# An antibody Fv against a GIY-YIG nuclease family protein

An arginine, its long side chain ending in a positive charge, distinguishes the site examined here on a GIY-YIG nuclease family protein from Burkholderiales. The site combines helical surfaces with a short, glycine-containing loop. No binder described here has been made or assayed, and all structures and outcomes are computed.

Target sequence: MATSPVLPSGAAAQRRALIRHYKDNPPPMGVYAVRCDAAQLVCVQSSMNLPGAFNRDQFQLRMGGHPDRPLQQAWHTYGEAALRFEVLDTLKRRADATDADYRSELAALRALWHEELAP

Starting Fv: VH: QVQLQESGAEVMKPGASVKISCKATGYTFTDFNMEWVKQRPGHGLEWIGEINPETGSTYYNEKFKGKATFTADTSSNTAYMQLSSLTSEDSAVYYCARDADGLNYWGQGTTLTVSS VL: DIELTQSPATLSVTPGDSVSLSCRASQSVETALHWYQQKSHESPRLLIKYASDSLSGIPSRFSGSGSGTDFTLSINSVETEDFGMYFCQQSSNHRITFGGGTKLEIK

Computed backbone of the complex, before any changes:
């Protein structure tokens, strides 16, 4: 049976503190746009984790697998530098709301912004 | 190595339902949409629709709405297509394919034969 | 739906010939047009993506050109393993469509 070395006491405490910090300070949620002026394209999305959504969109675009085909085509045609990510609105967390409540509210907020930015 | 492994050939009677599986290995299953394509002898390739395995969101070619239903199981990295109310027009080879700058990996195909 | 028309339906050639296969879209797909090869009893294989982009593992004798509505797949010096079906496919919007195919056969 292989034994693991005992982790430094500060490292384990630091990991627990980071976990608690993320639970106390969840990432911002809201509605964002991905824009490509050269393609005259605005793609409106929502997320409970805006930084994570930006990273995931960028990863999928680089790999060629982004679900929004017009956006993927714009990436291919004009390149990464031609796409801009912009937070349109944020939704603050409340003690009396569930994740399902937030997803419903974000969907409604996204729809309003989608209509607002429609040509 | 990316691989899409489909379930084996099926022989079915008219009116039945069938569920075809497509197991993905060699990549993160939730990163890419899975497409489903029909090919009948003497006919070309016909897109049935797609599923986003991350969200479960589906989009169907109108011709196949009510005929095909897509699901995905992220615990087994497997996409499924169910075909209902089978007729002889459903006899074909069915492919799953991953969409990443084109359909860059395909399953081996599942042959479905519907006969009375 | 965007209709893709491939021509000719059949192309009979001798190994060593150079050939061009046509795909015409009913409306502009810009460069979101991909080419596939399907040999007898095999799954399709992606040859060219985005009209002209090459892929690792695909012989350099395959090349693509075009944009908008008119696209060409070129095979420089056809080899015996190249015989089979060729399909174009567009991905410019949320609906995928395929062309009817061109059969490349030995003369």
């Amino acid at each position: 049976m292989a034994t693991s070395p005992v982790l430094p006491s500060g490292a384990a405490a630091q990991r627990r503190a980071l976990i608690r910090h993320y639970k106390d300070n969840p990432p911002p949620m809201g509605v964002y746009a991905v824009r490509c002026d050269a393609a005259q394209l605005v793609c409106v999305q929502s997320s409970m984790n805006l930084p994570g959504a930006f990273n995931r969109d960028q990863f999928q675009l680089r790999m060629g697998g982004h679900p929004d085909r017009p956006l993927q085509q714009a990436w291919h045609t004009y390149g990464e530098a031609a796409l801009r990510f912009e937070v349109l609105d944020t939704l603050k967390r409340r003690a009396d709301a569930t994740d399902a409540d937030y997803r419903s509210e974000l969907a409604a907020l996204r729809a309003l912004w989608h209509e607002e930015l429609a040509p | 190595q990316v691989q899409l492994q489909e379930s084996g050939a099926e022989v079915m009677k008219p009116g039945a339902s069938v569920k075809i599986s497509c197991k993905a290995t060699g990549y993160t299953f939730t990163d890419f949409n899975m497409e489903w394509v029909k090919q009948r002898p003497g006919h070309g390739l016909e897109w049935i629709g797609e599923i986003n395995p991350e969200t479960g969101s589906t989009y169907y070619n109108e011709k196949f709405k009510g005929k095909a239903t897509f699901t995905a199981d992220t615990s087994s990295n497997t996409a499924y297509m169910q075909l209902s109310s089978l007729t002889s027009e459903d006899s074909a080879v069915y492919y799953c394919a991953r969409d990443a700058d084109g359909l860059n990996y395909w399953g081996q195909g599942t042959t479905l034969t519907v006969s009375s | 739906d965007i209709e893709l028309t491939q021509s000719p339906a059949t192309l009979s050639v001798t190994p060593g010939d150079s050939v061009s296969l046509s795909c015409r879209a009913s409306q502009s797909v810009e460069t979101a047009l991909h080419w596939y090869q399907q040999k007898s009893h095999e799954s399709p294989r992606l040859l060219i993506k985005y009209a002209s982009d090459s892929l690792s593992g695909i012989p350099s004798r395959f090349s693509g050109s075009g944009s908008g509505t008119d696209f060409t797949l070129s095979i420089n010096s056809v080899e015996t393993e190249d015989f089979g079906m060729y399909f174009c496919q567009q991905s410019s919007n949320h609906r995928i469509t395929f062309g009817g195919g061109t059969k490349l056969e030995i003369k």

Numbering is sequential along each chain. Binder residues are marked HC (heavy chain) or LC (light chain), and unmarked residues belong to the target.

In the starting model, that arginine, R69, forms salt bridges with HC E35, HC E50 and HC D99. Another, R56, pairs with HC D31 and HC E54, while the light chain reaches Q73 and H76. Each design is built on and compared with the reference, the best design so far, which is initially the starting Fv.

## HC A100Y

With HC A100Y, predicted affinity is sharply down. The alanine, in CDR-H3, only grazes M63, G64 and G65, and the tyrosine variant cannot be placed reliably on the target. A large ring may lack room so close to the target's backbone.

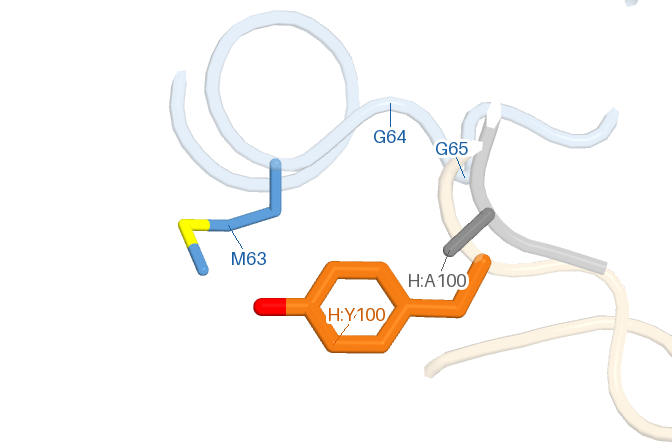
HC A100Y near M63, G64 and G65, with the old side chain gray, the new one orange and target residues blue. These views use one predicted model apiece and draw its polar contacts as dashes; some don't hold up in repeat predictions, and the text doesn't count them.

## HC D31N + HC D99E

HC D31N + HC D99E renders the binder far less potent in the prediction. In the reference, HC D31 of CDR-H1 pairs with R56, rests against F59 and hydrogen-bonds to Q60 through the backbone, while HC D99 pairs with R69. One change removes a charge and the other lengthens an acid. No dependable complex emerges, and this design alone cannot separate their effects.

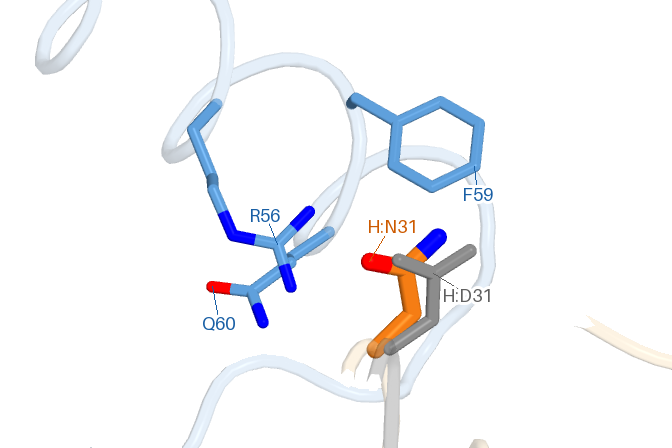
HC D31N laid onto the reference pose, with R56, F59 and Q60.

## HC D101H

Carrying HC D101H, the binder is expected to bind much less readily. The CDR-H3 aspartate lies against G64, joined to it by a hydrogen bond between backbones. Histidine could in principle keep that bond, yet the variant's placement is uncertain. Its bulk or the lost charge may disturb the close fit.

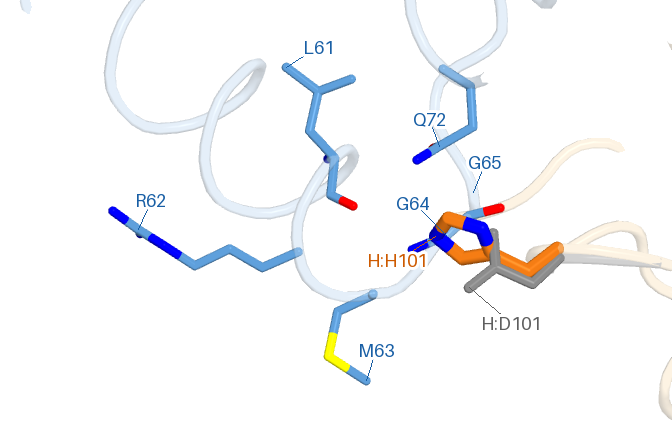
HC D101H laid onto the reference pose, near L61 to G65 and Q72.

## HC N33L

For HC N33L, predicted affinity is essentially flat. The CDR-H1 asparagine only brushes P67, whereas leucine settles against its nonpolar ring. Elsewhere, HC D31 loses its backbone bond to Q60 and LC H94 its contact with P70, which may cancel the gain. The reference is unchanged.

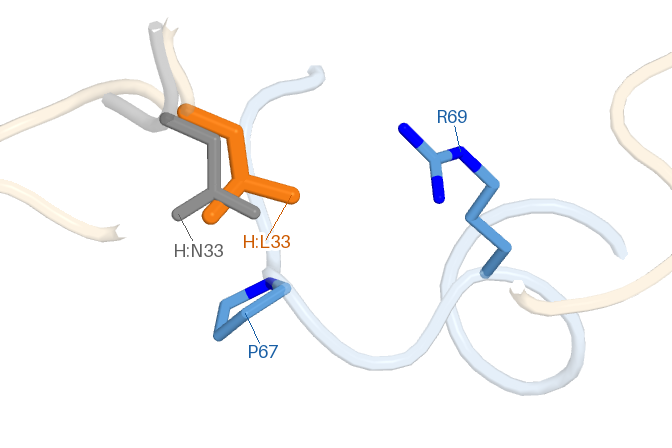
HC N33L beside P67 and R69.

## LC S91L

LC S91L leaves the binder far less potent in the model. The small CDR-L3 serine sits at the fringe of R69 and Q73, and leucine yields no trustworthy pose. The larger side chain plausibly crowds the residues around R69.

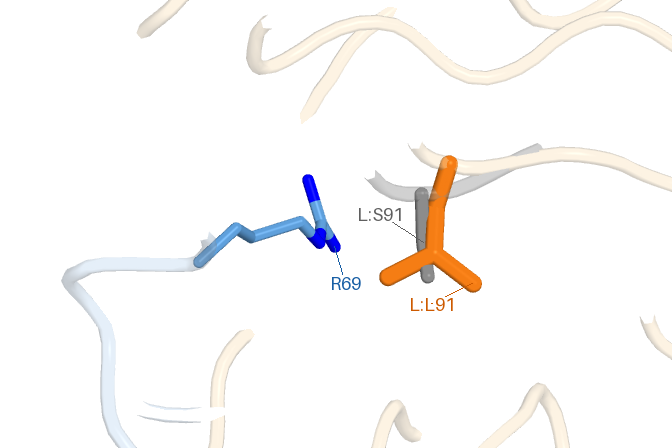
LC S91L beside R69.

## LC S91T

Given LC S91T, the binder is predicted to bind about as before. Threonine keeps the hydroxyl and adds a methyl group, turning a marginal contact into packing against R69. The position seems to have room for this much but not for leucine. Serine stays in the reference.

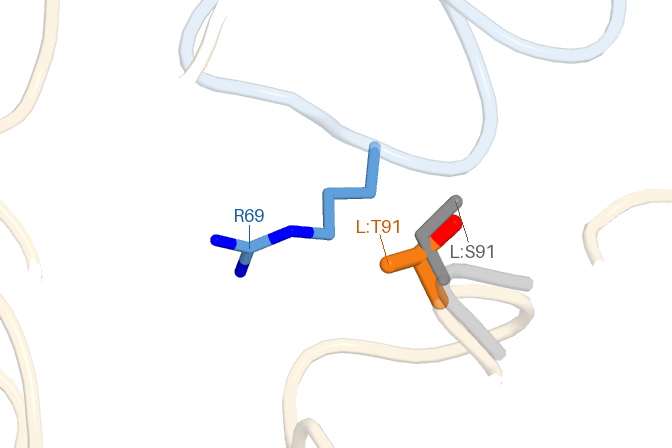
LC S91T beside R69.

## HC D31N

For HC D31N alone, computed affinity falls steeply. Asparagine resembles aspartate in shape but cannot form the salt bridge to R56, and no reliable complex results, suggesting that the charge matters. This change is enough to explain the earlier paired result, so the effect of HC D99E remains unknown.

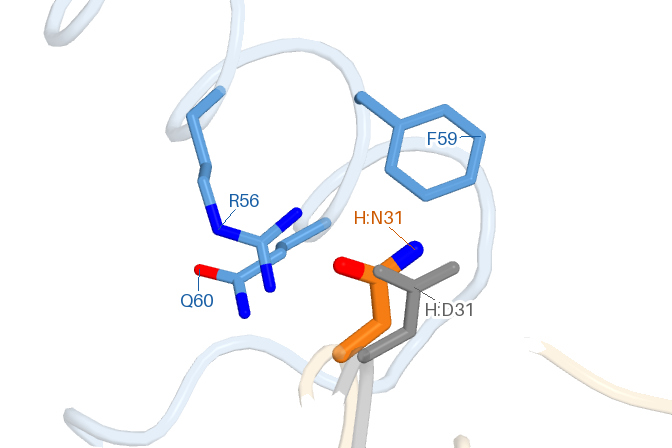
HC D31N laid onto the reference pose, near R56, F59 and Q60.

## HC D99Y

HC D99Y makes the binder more potent in the prediction. The CDR-H3 aspartate's salt bridge to R69 gives way to tyrosine packing against the same residue. Aromatic rings suit arginine's flat, charged end, and with HC E35 and HC E50 still paired to R69, a ring may offer more than another acid. This design becomes the reference.

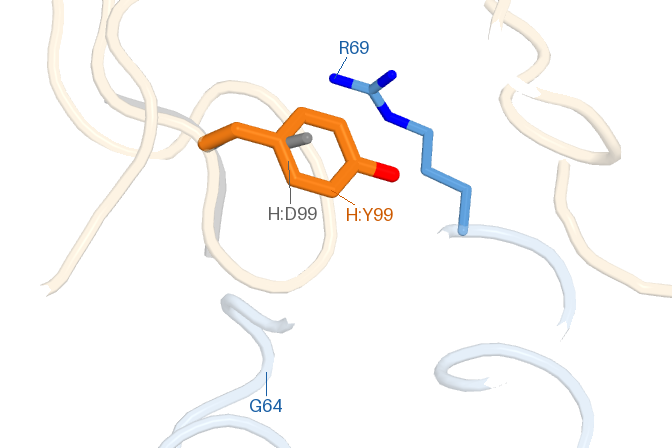
HC D99Y near G64 and R69.

## HC A100R + LC T31D

With HC A100R + LC T31D, the binder is expected to bind far less readily. Where alanine makes little contact, arginine lies against M63 and G64 and hydrogen-bonds to the M63 backbone. In CDR-L1, a threonine skimming Q73, H76 and T77 becomes an aspartate bonded to H76, while LC E30 stops packing against Q73. These mostly added contacts do not explain the decline, and neither change can be singled out.

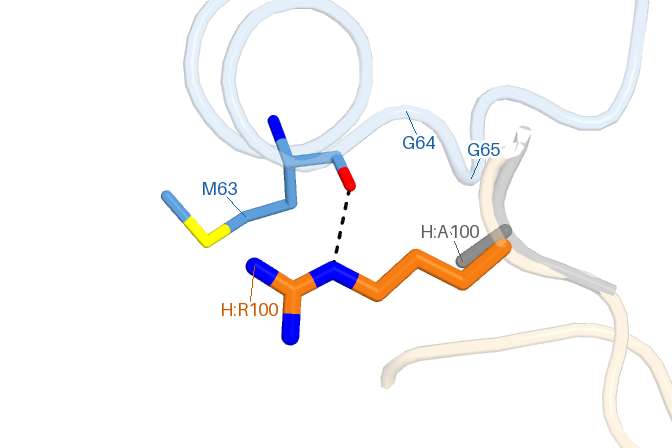
HC A100R near M63, G64 and G65.

## HC D31E

For HC D31E, predicted affinity is down. Glutamate retains the F59 contact and the backbone bond to Q60 but loses the salt bridge to R56. Taken with the asparagine result, this suggests that the position needs both a negative charge and aspartate's shorter reach.

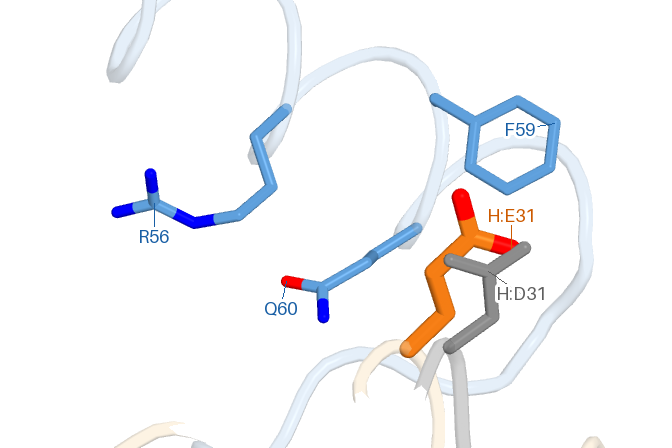
HC D31E with R56, F59 and Q60.

## HC Y99G

HC Y99G renders the binder much less potent in the model. Tyrosine lies against R69, whereas glycine holds no steady contact. HC N33 gains contacts with P67 and LC N93 a backbone bond to R69, but HC D31 leaves F59, and both the LC V29 backbone bond and LC E30 packing at Q73 disappear. Glycine offers R69 neither a ring nor a charge and may also loosen CDR-H3, so tyrosine's benefit probably goes beyond removing an acid.

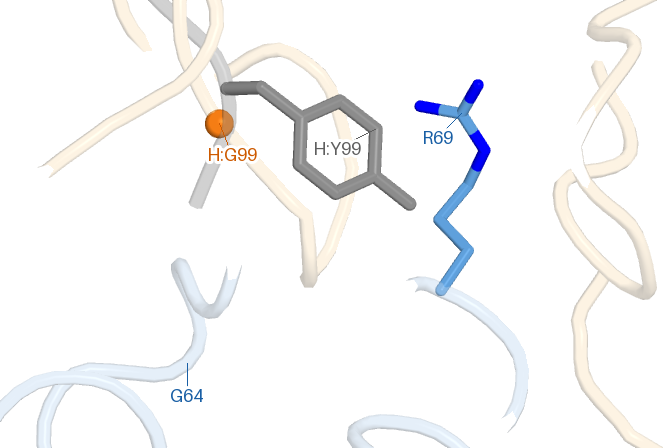
HC Y99G near G64 and R69.

## LC A32G + LC D53E

Bearing LC A32G + LC D53E, the binder is predicted to bind more readily. In CDR-L1, glycine gives up most of alanine's contact with Q73. In CDR-L2, glutamate keeps aspartate's hydrogen bond to H76 and adds packing against it. LC E30 no longer packs against Q73, nor LC H94 against D68. The longer acid may suit H76, or glycine may let the chain settle differently, but neither change is tested alone. Both enter the reference.

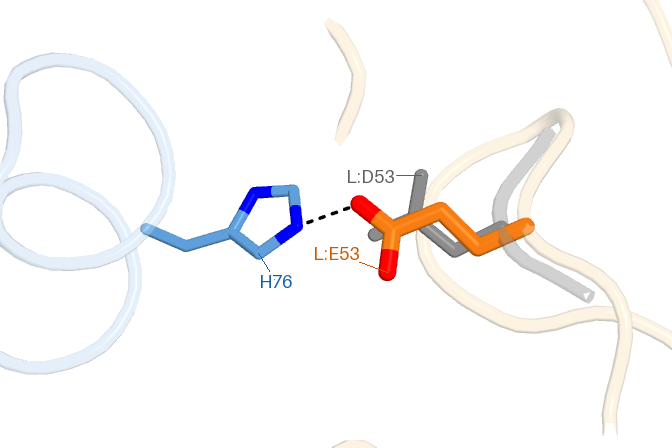
LC D53E beside H76.

## HC A100Y

For HC A100Y on the updated reference, computed affinity is again sharply down. Alanine's light contact with M63, G64 and G65 is replaced by no credible pose. The intervening changes evidently do not help a ring fit here.

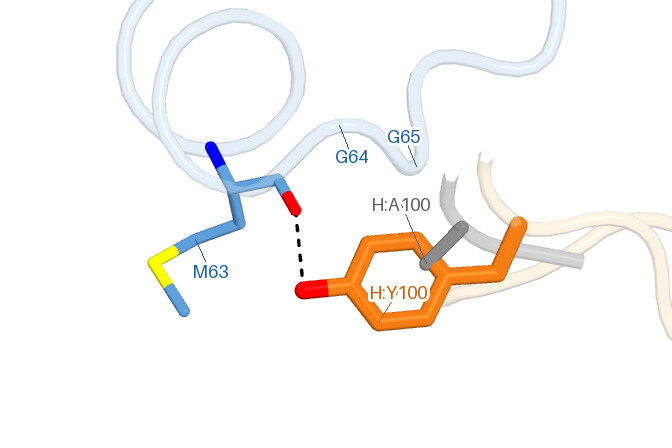
HC A100Y near M63, G64 and G65.

## HC A100Y + LC H94K

HC A100Y + LC H94K leaves the binder far less potent in the prediction. In the reference, HC A100 grazes the target's loop and LC H94 of CDR-L3 makes a backbone hydrogen bond to R69. The variant cannot be positioned reliably. Because the tyrosine does this by itself, little can be concluded about the lysine.

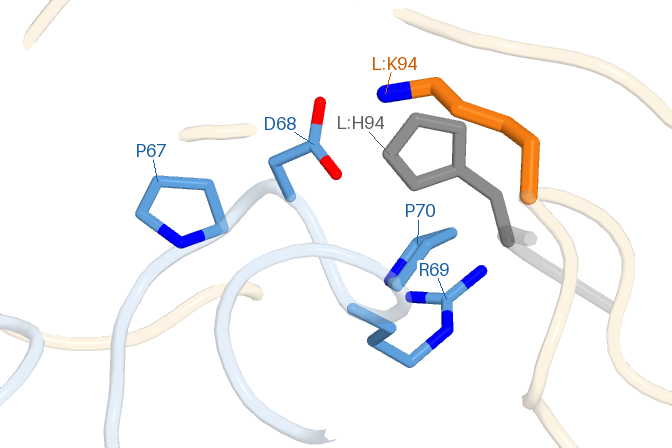
LC H94K near P67, D68, R69 and P70.

## LC N93S

With LC N93S, the binder is expected to bind much as before. Asparagine and serine alike make only glancing contact with R69 and P70, so this CDR-L3 side chain appears to contribute little. The change is not kept.

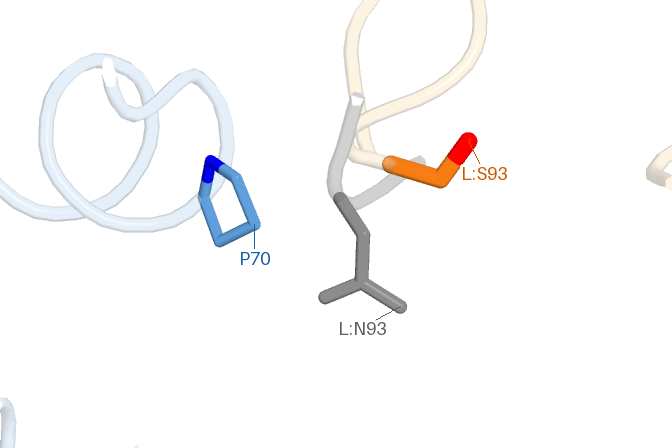
LC N93S beside P70.

## The final design and what the target favors

The best design carries HC D99Y + LC A32G + LC D53E. It is predicted to bind better than the starting Fv, with moderate confidence in the modelled interface.

Final Fv: VH: QVQLQESGAEVMKPGASVKISCKATGYTFTDFNMEWVKQRPGHGLEWIGEINPETGSTYYNEKFKGKATFTADTSSNTAYMQLSSLTSEDSAVYYCARYADGLNYWGQGTTLTVSS VL: DIELTQSPATLSVTPGDSVSLSCRASQSVETGLHWYQQKSHESPRLLIKYASESLSGIPSRFSGSGSGTDFTLSINSVETEDFGMYFCQQSSNHRITFGGGTKLEIK

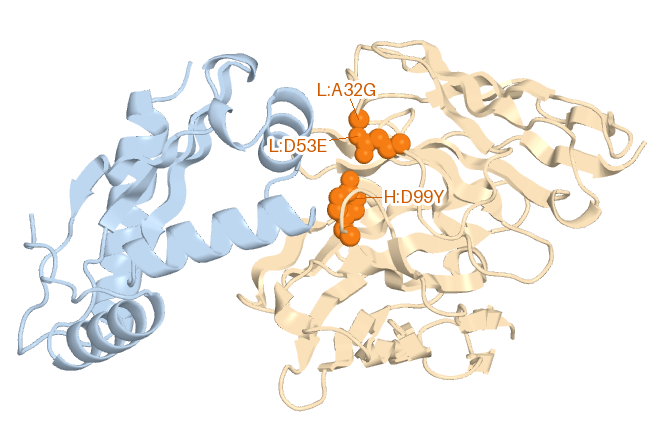
The whole final complex, with the target pale blue, the binder pale orange and side chains that differ from the start as orange spheres.

The predictions favor a binder organized around the target's arginines. R69 is best served by tyrosine at HC 99, alongside the acids HC E35 and HC E50 and the nonpolar LC I96, although these last three are never varied. R56, also paired with HC E54, calls for aspartate at HC 31, where neither asparagine nor glutamate substitutes.

Against the loop at G64 and G65, the predictions favor keeping the compact HC A100 and HC D101. On the light-chain side, LC V29 and LC E30 hydrogen-bond to Q73, while LC Y50 and LC E53 meet H76. Glutamate at LC 53 is supported only together with glycine at LC 32.

The models argue against large side chains at HC 100, histidine at HC 101, leucine at LC 91 and glycine at HC 99. Leucine at HC 33, threonine at LC 91 and serine at LC 93 are tolerated without predicted gain, and an added contact does not by itself make a better design.